# Interface mutations in a minibinder against a dirigent protein

The target is a dirigent protein from Mesangiospermae.

Target sequence: MAMTSRLVFLIAFLVASSCTTEAMKKKKVTNIQFYMHDIVSGPNPTAVKVAGQLTNSTSSNWIASTFGSIYVIDDPLTATPQMNSTLMGRAQGIYAMASQQDEFSLLMTITYGFVSGRYNGSSFSVVGRNPVMNEVREMPIVGGTGIFRLASGYCLAHTYSMNEMDAVIGYNATLIHY

Starting binder: DSDDERKRRFLKRFEFFLSFFLSFIKEQEEQAKKNGDDDEKKLKEKLQEMFKQFFEQFAREYEKFKK

In silico complex, binder last:
Amino acid sequence: MAMTSRLVFLIAFLVASSCTTEAMKKKKVTNIQFYMHDIVSGPNPTAVKVAGQLTNSTSSNWIASTFGSIYVIDDPLTATPQMNSTLMGRAQGIYAMASQQDEFSLLMTITYGFVSGRYNGSSFSVVGRNPVMNEVREMPIVGGTGIFRLASGYCLAHTYSMNEMDAVIGYNATLIHY
Amino acid sequence: DSDDERKRRFLKRFEFFLSFFLSFIKEQEEQAKKNGDDDEKKLKEKLQEMFKQFFEQFAREYEKFKK
């Protein structure tokens, strides 16, 4: 009977719709604080220069003289500014001196991976402009892995301390994920 | 307290980037020495302008900070 077949299809559609509703995940907001230790000097650096020559510029503009330098990093992330505090993870990736004039800025392409706590094994990634001389720098979160799969959000970074080219950078990350 | 605290944070940022700038100059000087007398002379001719630009940048940041 044609009406019975239409009723069966309607019921199947309603059941399928209920299953898709049941599978929907609730959005989460996670706030994470940590300190990144970027060490260029000494015998055990966490950041190494892999491109660019500081003396190759013909310009007297110091920002232009730094332009094009690229560093590869593997920086520890700690719970407090002290290096001996709880190791939360590592920041791995590159930063490049990406300005020729005006505001000194870096291009950050960095994955922040966690090795302890409830985020162990998960990561999030940033690709963003970092005007490092500003008090607070905002950079976007472009994705993540593990519990941060499909993450979006932003980081606020500040310089906790800096000596020569070595720095301790405080981060407040706001992750939107499922 | 909040005005003094803001001044203290600004001065600390200036100190951080002055230290960075001096380290940059030191690296430039070391590289120029390796390259020879001609490069060393070229760097010395540029140093005054580089210092001027660095301090002008922080003068602009100080004006923003005041207002």
């Amino acid at each position: 009977m044609a009406m019975t077949s239409r009723l069966v299809f309607l019921i199947a559609f309603l059941v399928a719709s209920s299953c898709t509703t049941e599978a929907m995940k609730k959005k989460k907001v996670t706030n994470i604080q940590f300190y990144m230790h970027d060490i260029v000097s000494g015998p055990n650096p966490t950041a190494v220069k892999v491109a660019g020559q500081l003396t190759n510029s013909t310009s007297s503009n110091w920002i232009a003289s730094t332009f094009g330098s690229i560093y590869v990093i593997d920086d520890p992330l700690t719970a407090t500014p002290q290096m001996n505090s709880t190791l939360m993870g590592r920041a791995q990736g590159i930063y490049a001196m990406a300005s020729q004039q005006d505001e000194f800025s870096l291009l950050m392409t960095i994955t922040y991976g966690f090795v302890s706590g409830r985020y162990n094994g998960s990561s999030f990634s940033v690709v963003g402009r970092n005007p490092v001389m500003n008090e607070v720098r905002e950079m976007p979160i472009v994705g993540g892995t593990g519990i941060f799969r499909l993450a979006s959000g932003y980081c606020l970074a500040h310089t906790y301390s800096m000596n020569e080219m070595d720095a301790v950078i405080g981060y407040n990350a706001t992750l939107i994920h499922y | 307290d909040s005005d003094d605290e803001r001044k203290r944070r600004f001065l600390k940022r200036f100190e951080f980037f002055l230290s960075f700038f001096l380290s940059f100059i030191k690296e430039q000087e070391e590289q120029a020495k390796k390259n020879g007398d001609d490069d060393e002379k070229k760097l010395k001719e540029k140093l005054q302008e580089m210092f001027k630009q660095f301090f002008e940048q922080f003068a602009r940041e100080y004006e923003k900070f005041k207002k």

All structures and binding changes are computed rather than measured, and come from a model that evaluates predicted interfaces.

## S19N/M50Q/Q57F

Binder S19, in helix 1, hydrogen bonds to the backbone of target E164. In helix 2, M50 rests against target W62 and Q57 against target M133. The variant is a better predicted binder and becomes the parent sequence.

N19 keeps the backbone bond, Q50 reaches target S60 as well as W62, and F57 spans target W62, I63 and M133. An aromatic ring plausibly suits this hydrophobic patch better than an amide, although the three contributions cannot be separated.

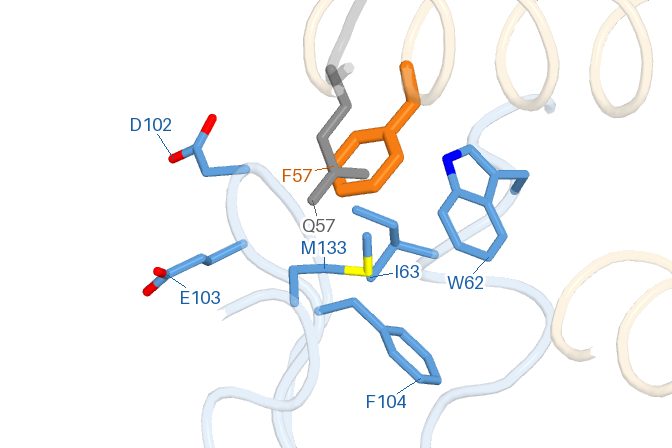
Q57F beside target W62, I63, F104 and M133, with the old side chain in gray, the new one in orange and target residues in blue. Only one of the repeated predictions is pictured each time, with dashes for its possible hydrogen bonds; some don't hold up in repeat predictions, and the text doesn't count them.

## K46L/Q53S

Both positions lie in binder helix 2, where K46 grazes target S57 and S60, and Q53 grazes target S60, N61 and W62. Predicted binding is improved, and both mutations enter the parent sequence.

L46 settles against target T58, while S53 contacts target N61 and hydrogen bonds to the backbone of W62. Shorter side chains may fit this stretch of the target more closely than long, flexible ones.

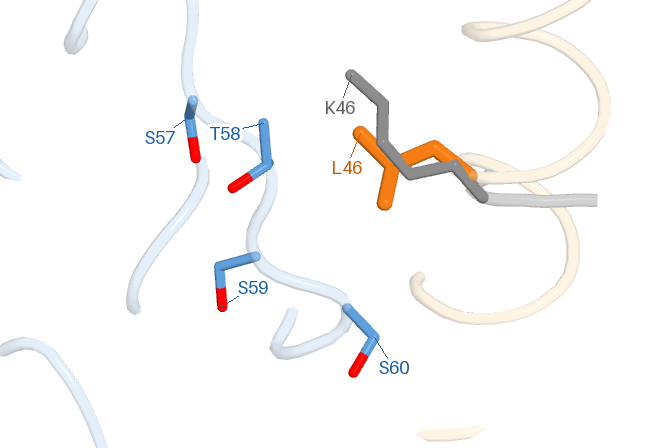
K46L and the target loop from S57 to S60.

## F24H

Binder F24, in helix 1, contacts target K49, Q53, T66 and S69. The variant outperforms the parent sequence in silico and replaces it.

H24 lies against target S65 and T66 and hydrogen bonds to both the side chain and backbone of S65. Farther along the helix, binder Q28 and N35 gain hydrogen bonds to target S57 and N56, respectively. Histidine probably suits this hydroxyl-rich site because it keeps a flat ring while adding polar nitrogens.

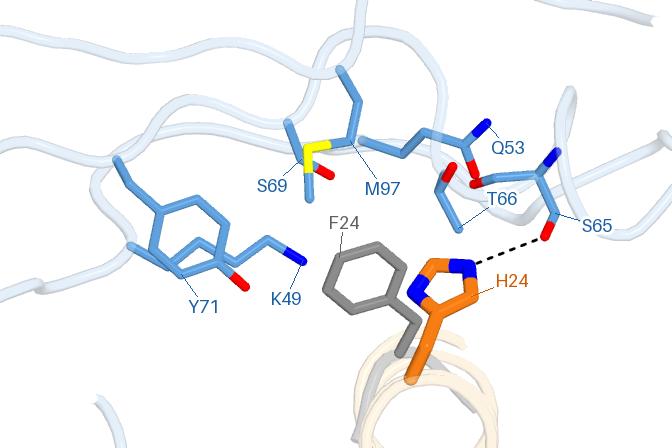
F24H with target K49, Q53, S65, T66 and S69.

## F20R/F51L

Binder F20, in helix 1, sits among target W62, T66, M97 and F104, whereas F51, in helix 2, makes no consistent target contact. Predicted binding is essentially unchanged, and the parent sequence is retained.

R20 turns toward target V40 and M165, hydrogen bonding to Y95 and the M165 backbone. L51 stays off the interface. The new polar bonds may offset the lost aromatic packing.

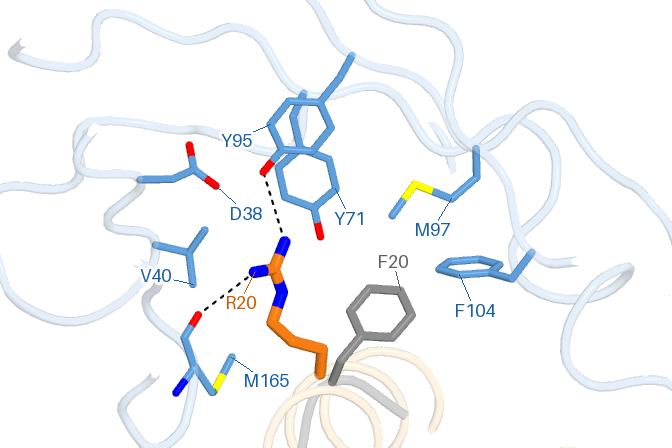
F20R with target V40, Y95, M97, F104 and M165.

## F20R/S23R

Here the loss of the binder F20 ring from the target W62/F104 patch is paired with a mutation at binder S23, which touches target M165. The variant performs about as well as the parent sequence in silico and is not adopted.

R20 again reaches target V40 and M165, now forming a salt bridge with D38, and R23 retains the contact with target M165. Binder R9 loses its salt bridge to target E135, so gains and losses may cancel.

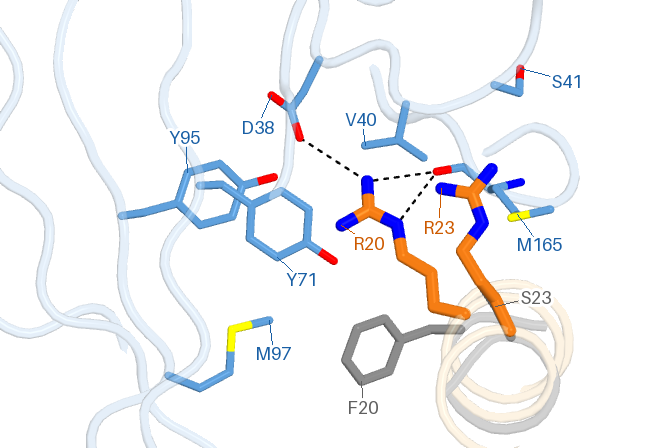
F20R/S23R with target D38, V40, M97 and M165.

## K12L/F58L

Binder K12, in helix 1, only brushes target M162, while F58, in helix 2, contacts target W62 and M133. The pair is expected to hurt binding and is discarded.

L12 remains peripheral, and L58 has no stable target contact. Leucine may be too short to stand in for the ring at 58, although neither mutation is tested alone.

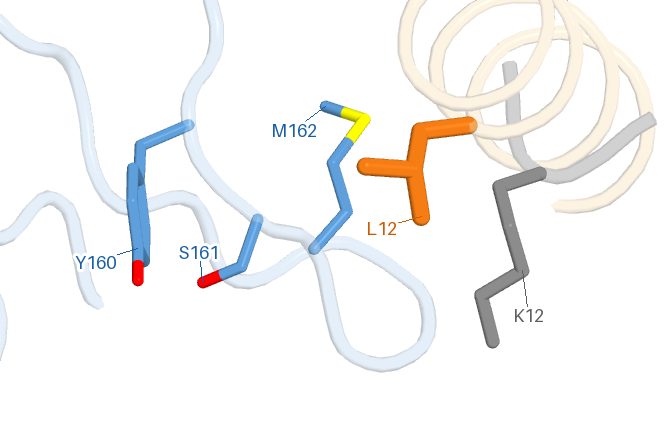
K12L near target Y160, S161 and M162.

## R13L/S23R

In binder helix 1, R13 lies along target M133 and M162 and hydrogen bonds to the M133 backbone, and S23 touches target M165. Little change in binding is predicted, so the parent sequence stands.

L13 keeps both methionine contacts without the hydrogen bond, and R23 still meets target M165. Nonpolar contact may therefore supply much of what position 13 contributes.

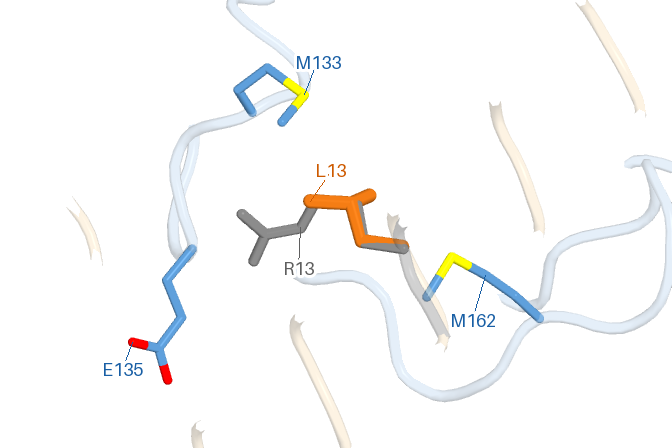
R13L with target M133, E135 and M162.

## L46I/F54R

Binder L46 now runs along the target loop from S57 to S60, and F54, also in helix 2, rests against target W62. Predicted binding is sharply reduced, and the variant is dropped.

The model cannot place this binder reliably, leaving no new contacts to interpret. Putting a charge where a ring meets tryptophan is a plausible cause, but the β-branched isoleucine could also disturb the helix or its fit to the loop.

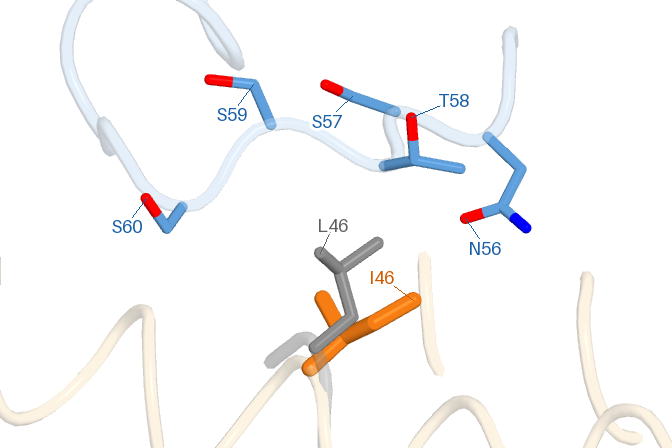
L46I and the target loop from N56 to S60.

## E27K/L46D

Binder E27, in helix 1, forms a salt bridge with target K49, and L46 covers target S57 to S60. This variant underperforms in silico and is not carried forward.

K27 makes only glancing contact with target K49 and L54, and D46 touches just target S59. Binder Q28, N35 and D37 also lose their hydrogen bonds to target N56 and S57. Both the like charge beside target K49 and the reduced loop coverage probably contribute.

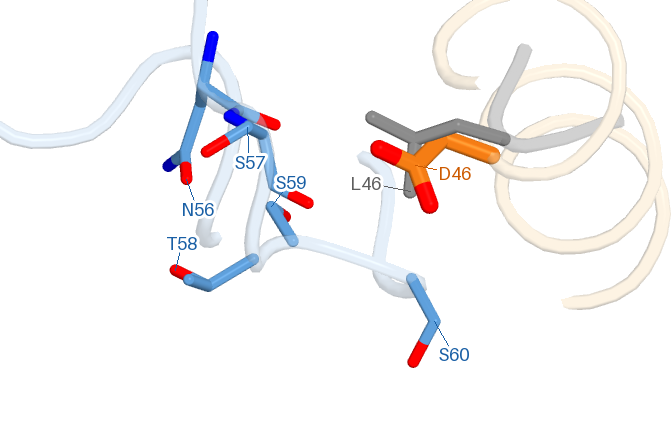
L46D beside target S57, T58, S59 and S60.

## N35F/S53Y/F58Y

Binder N35, in helix 1, hydrogen bonds to target N56, and S53 to the backbone of target S60 and W62. Binder F58 contacts target W62 and M133. The result is a much poorer predicted binder, and the parent sequence is kept.

F35 touches target T55 and Y53 touches target N61 and W62, but neither keeps the original hydrogen bonds. Y58 loses consistent contact despite its ring. Bulky groups at closely fitted polar sites may displace the binder, although no single mutation can be blamed.

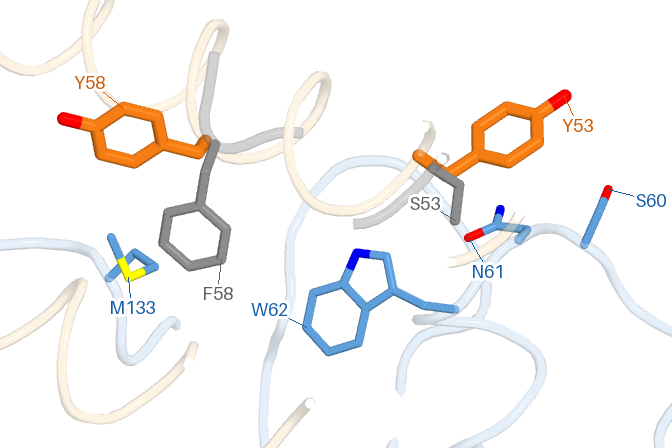
S53Y/F58Y with target S60, N61, W62 and M133.

## F21R/A32E

In binder helix 1, F21 leans against target W62 and A32 skims target N56. These mutations are expected to hurt binding substantially and are rejected.

R21 leaves target W62 to hydrogen bond with S65, while binder H24 loses its bond to that serine's side chain. E32 makes no lasting contact. Arginine may both remove hydrophobic packing and compete with binder H24, though a cost from E32 is not excluded.

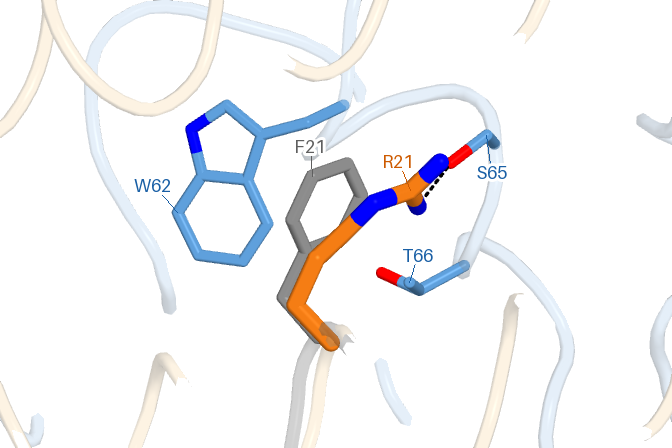
F21R with target W62, S65 and T66.

## F17I/D37N/F57L

Binder F17, in helix 1, contacts target F104, V132 and M133. D37, in the binder's loop, hydrogen bonds to target N56, and F57 spans target W62, I63 and M133. The variant underperforms markedly in silico, leaving the parent sequence in place.

I17 preserves its neighbors and adds target W62, but N37 loses its bond and L57 retains only target W62. Smaller aliphatic side chains may fill the hydrophobic patch less completely, with the lost loop bond as a possible further cost.

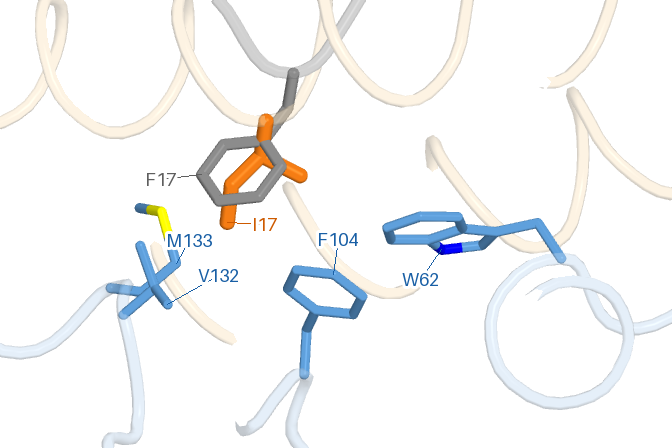
F17I with target W62, F104, V132 and M133.

## E49Y/F57Y/F58V

In binder helix 2, E49 touches target S60, while F57 and F58 share target W62 and M133, with F57 also reaching I63. Predicted binding is reduced, and none of the mutations is kept.

Y49 still touches target S60, and Y57 adds target E103 and F104, including a hydrogen bond to the F104 backbone. However, V58 loses its target contacts, and binder N35 and D37 release target N56. These losses appear to outweigh the additions.

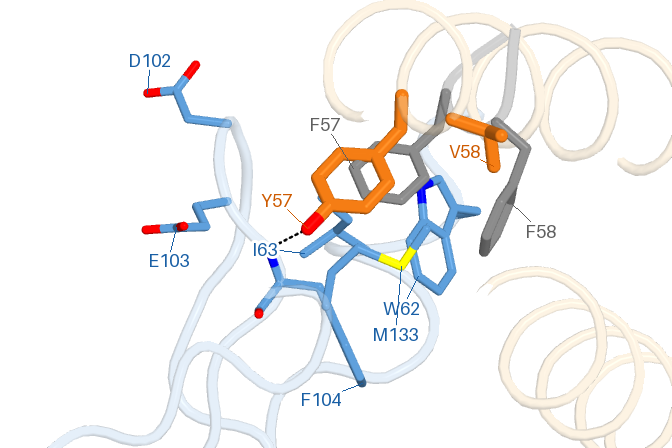
F57Y/F58V with target W62, I63, E103, F104 and M133.

## F20R

This variant changes only binder F20, which contacts target W62, T66, M97 and F104. It is neither a better nor a poorer predicted binder, and the parent sequence keeps phenylalanine.

R20 once more meets target V40 and hydrogen bonds to the M165 backbone. Together with the earlier pairs, this suggests that the position has two comparable options, hydrophobic packing or a reach toward polar partners.

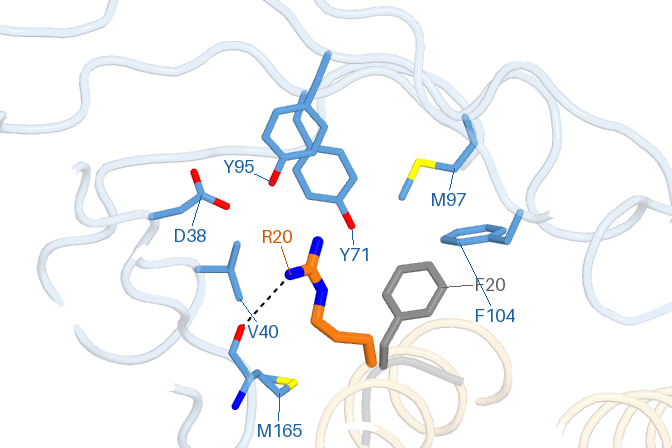
F20R with target V40, M97, F104 and M165.

## S23R

Binder S23, which touches target M165, is mutated alone. Predicted binding stays about the same, and the mutation is not retained.

R23 contacts the same methionine and finds no charged partner, which probably explains why the added length and charge make little difference.

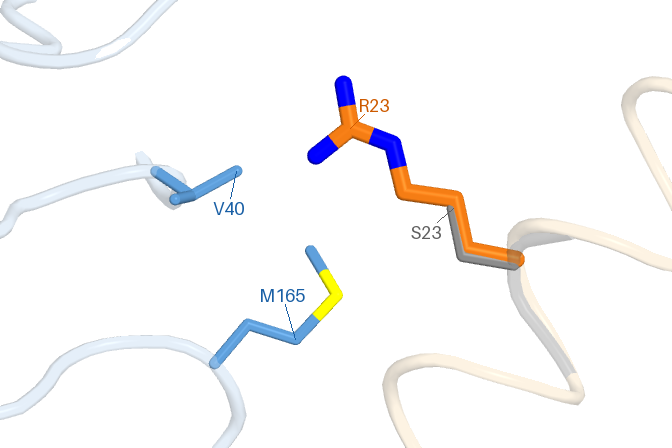
S23R near target V40 and M165.

## Best design and target preferences

The best design carries S19N/F24H/K46L/M50Q/Q53S/Q57F. It is a far better predicted binder than the starting sequence, and its interface is modelled with confidence.

Final binder: DSDDERKRRFLKRFEFFLNFFLSHIKEQEEQAKKNGDDDEKKLKELLQEQFKSFFEFFAREYEKFKK

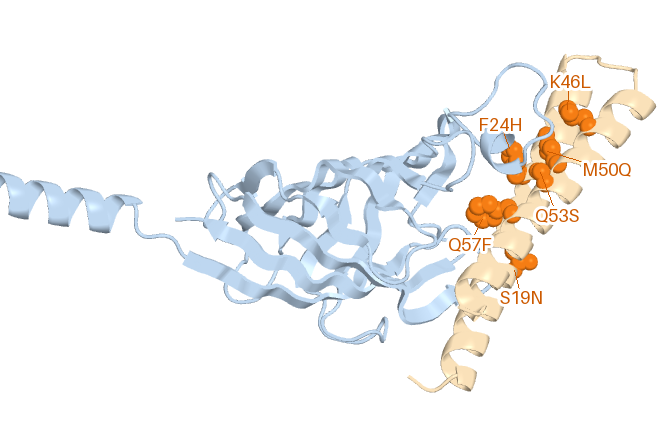
The final complex, with the target in pale blue, the binder in pale orange and side chains that differ from the start as orange spheres.

The predictions favor aromatic coverage of the hydrophobic surface around target W62, I63, F104 and M133, supplied by binder F17, F21, F54, F57 and F58. Every variant that replaces one of these is a poorer predicted binder, although each also carries other mutations.

Around that patch, the predictions favor closely fitted polar groups: binder H24 at target S65, a small S53 against the target backbone, and an acidic E27 opposite target K49. Binder Q28, N35, D37 and Q50 hydrogen bond to the target loop from N56 to S60, with L46 lying alongside. Of these choices, only histidine at 24 is isolated as a predicted gain.

Binder positions 20 and 23 tolerate arginine, and 13 appears to tolerate leucine, without predicted benefit. The predictions argue against charged or smaller residues at the five aromatic positions, tyrosine at 58, bulky rings at 35 and 53, and lysine at 27 combined with aspartate at 46.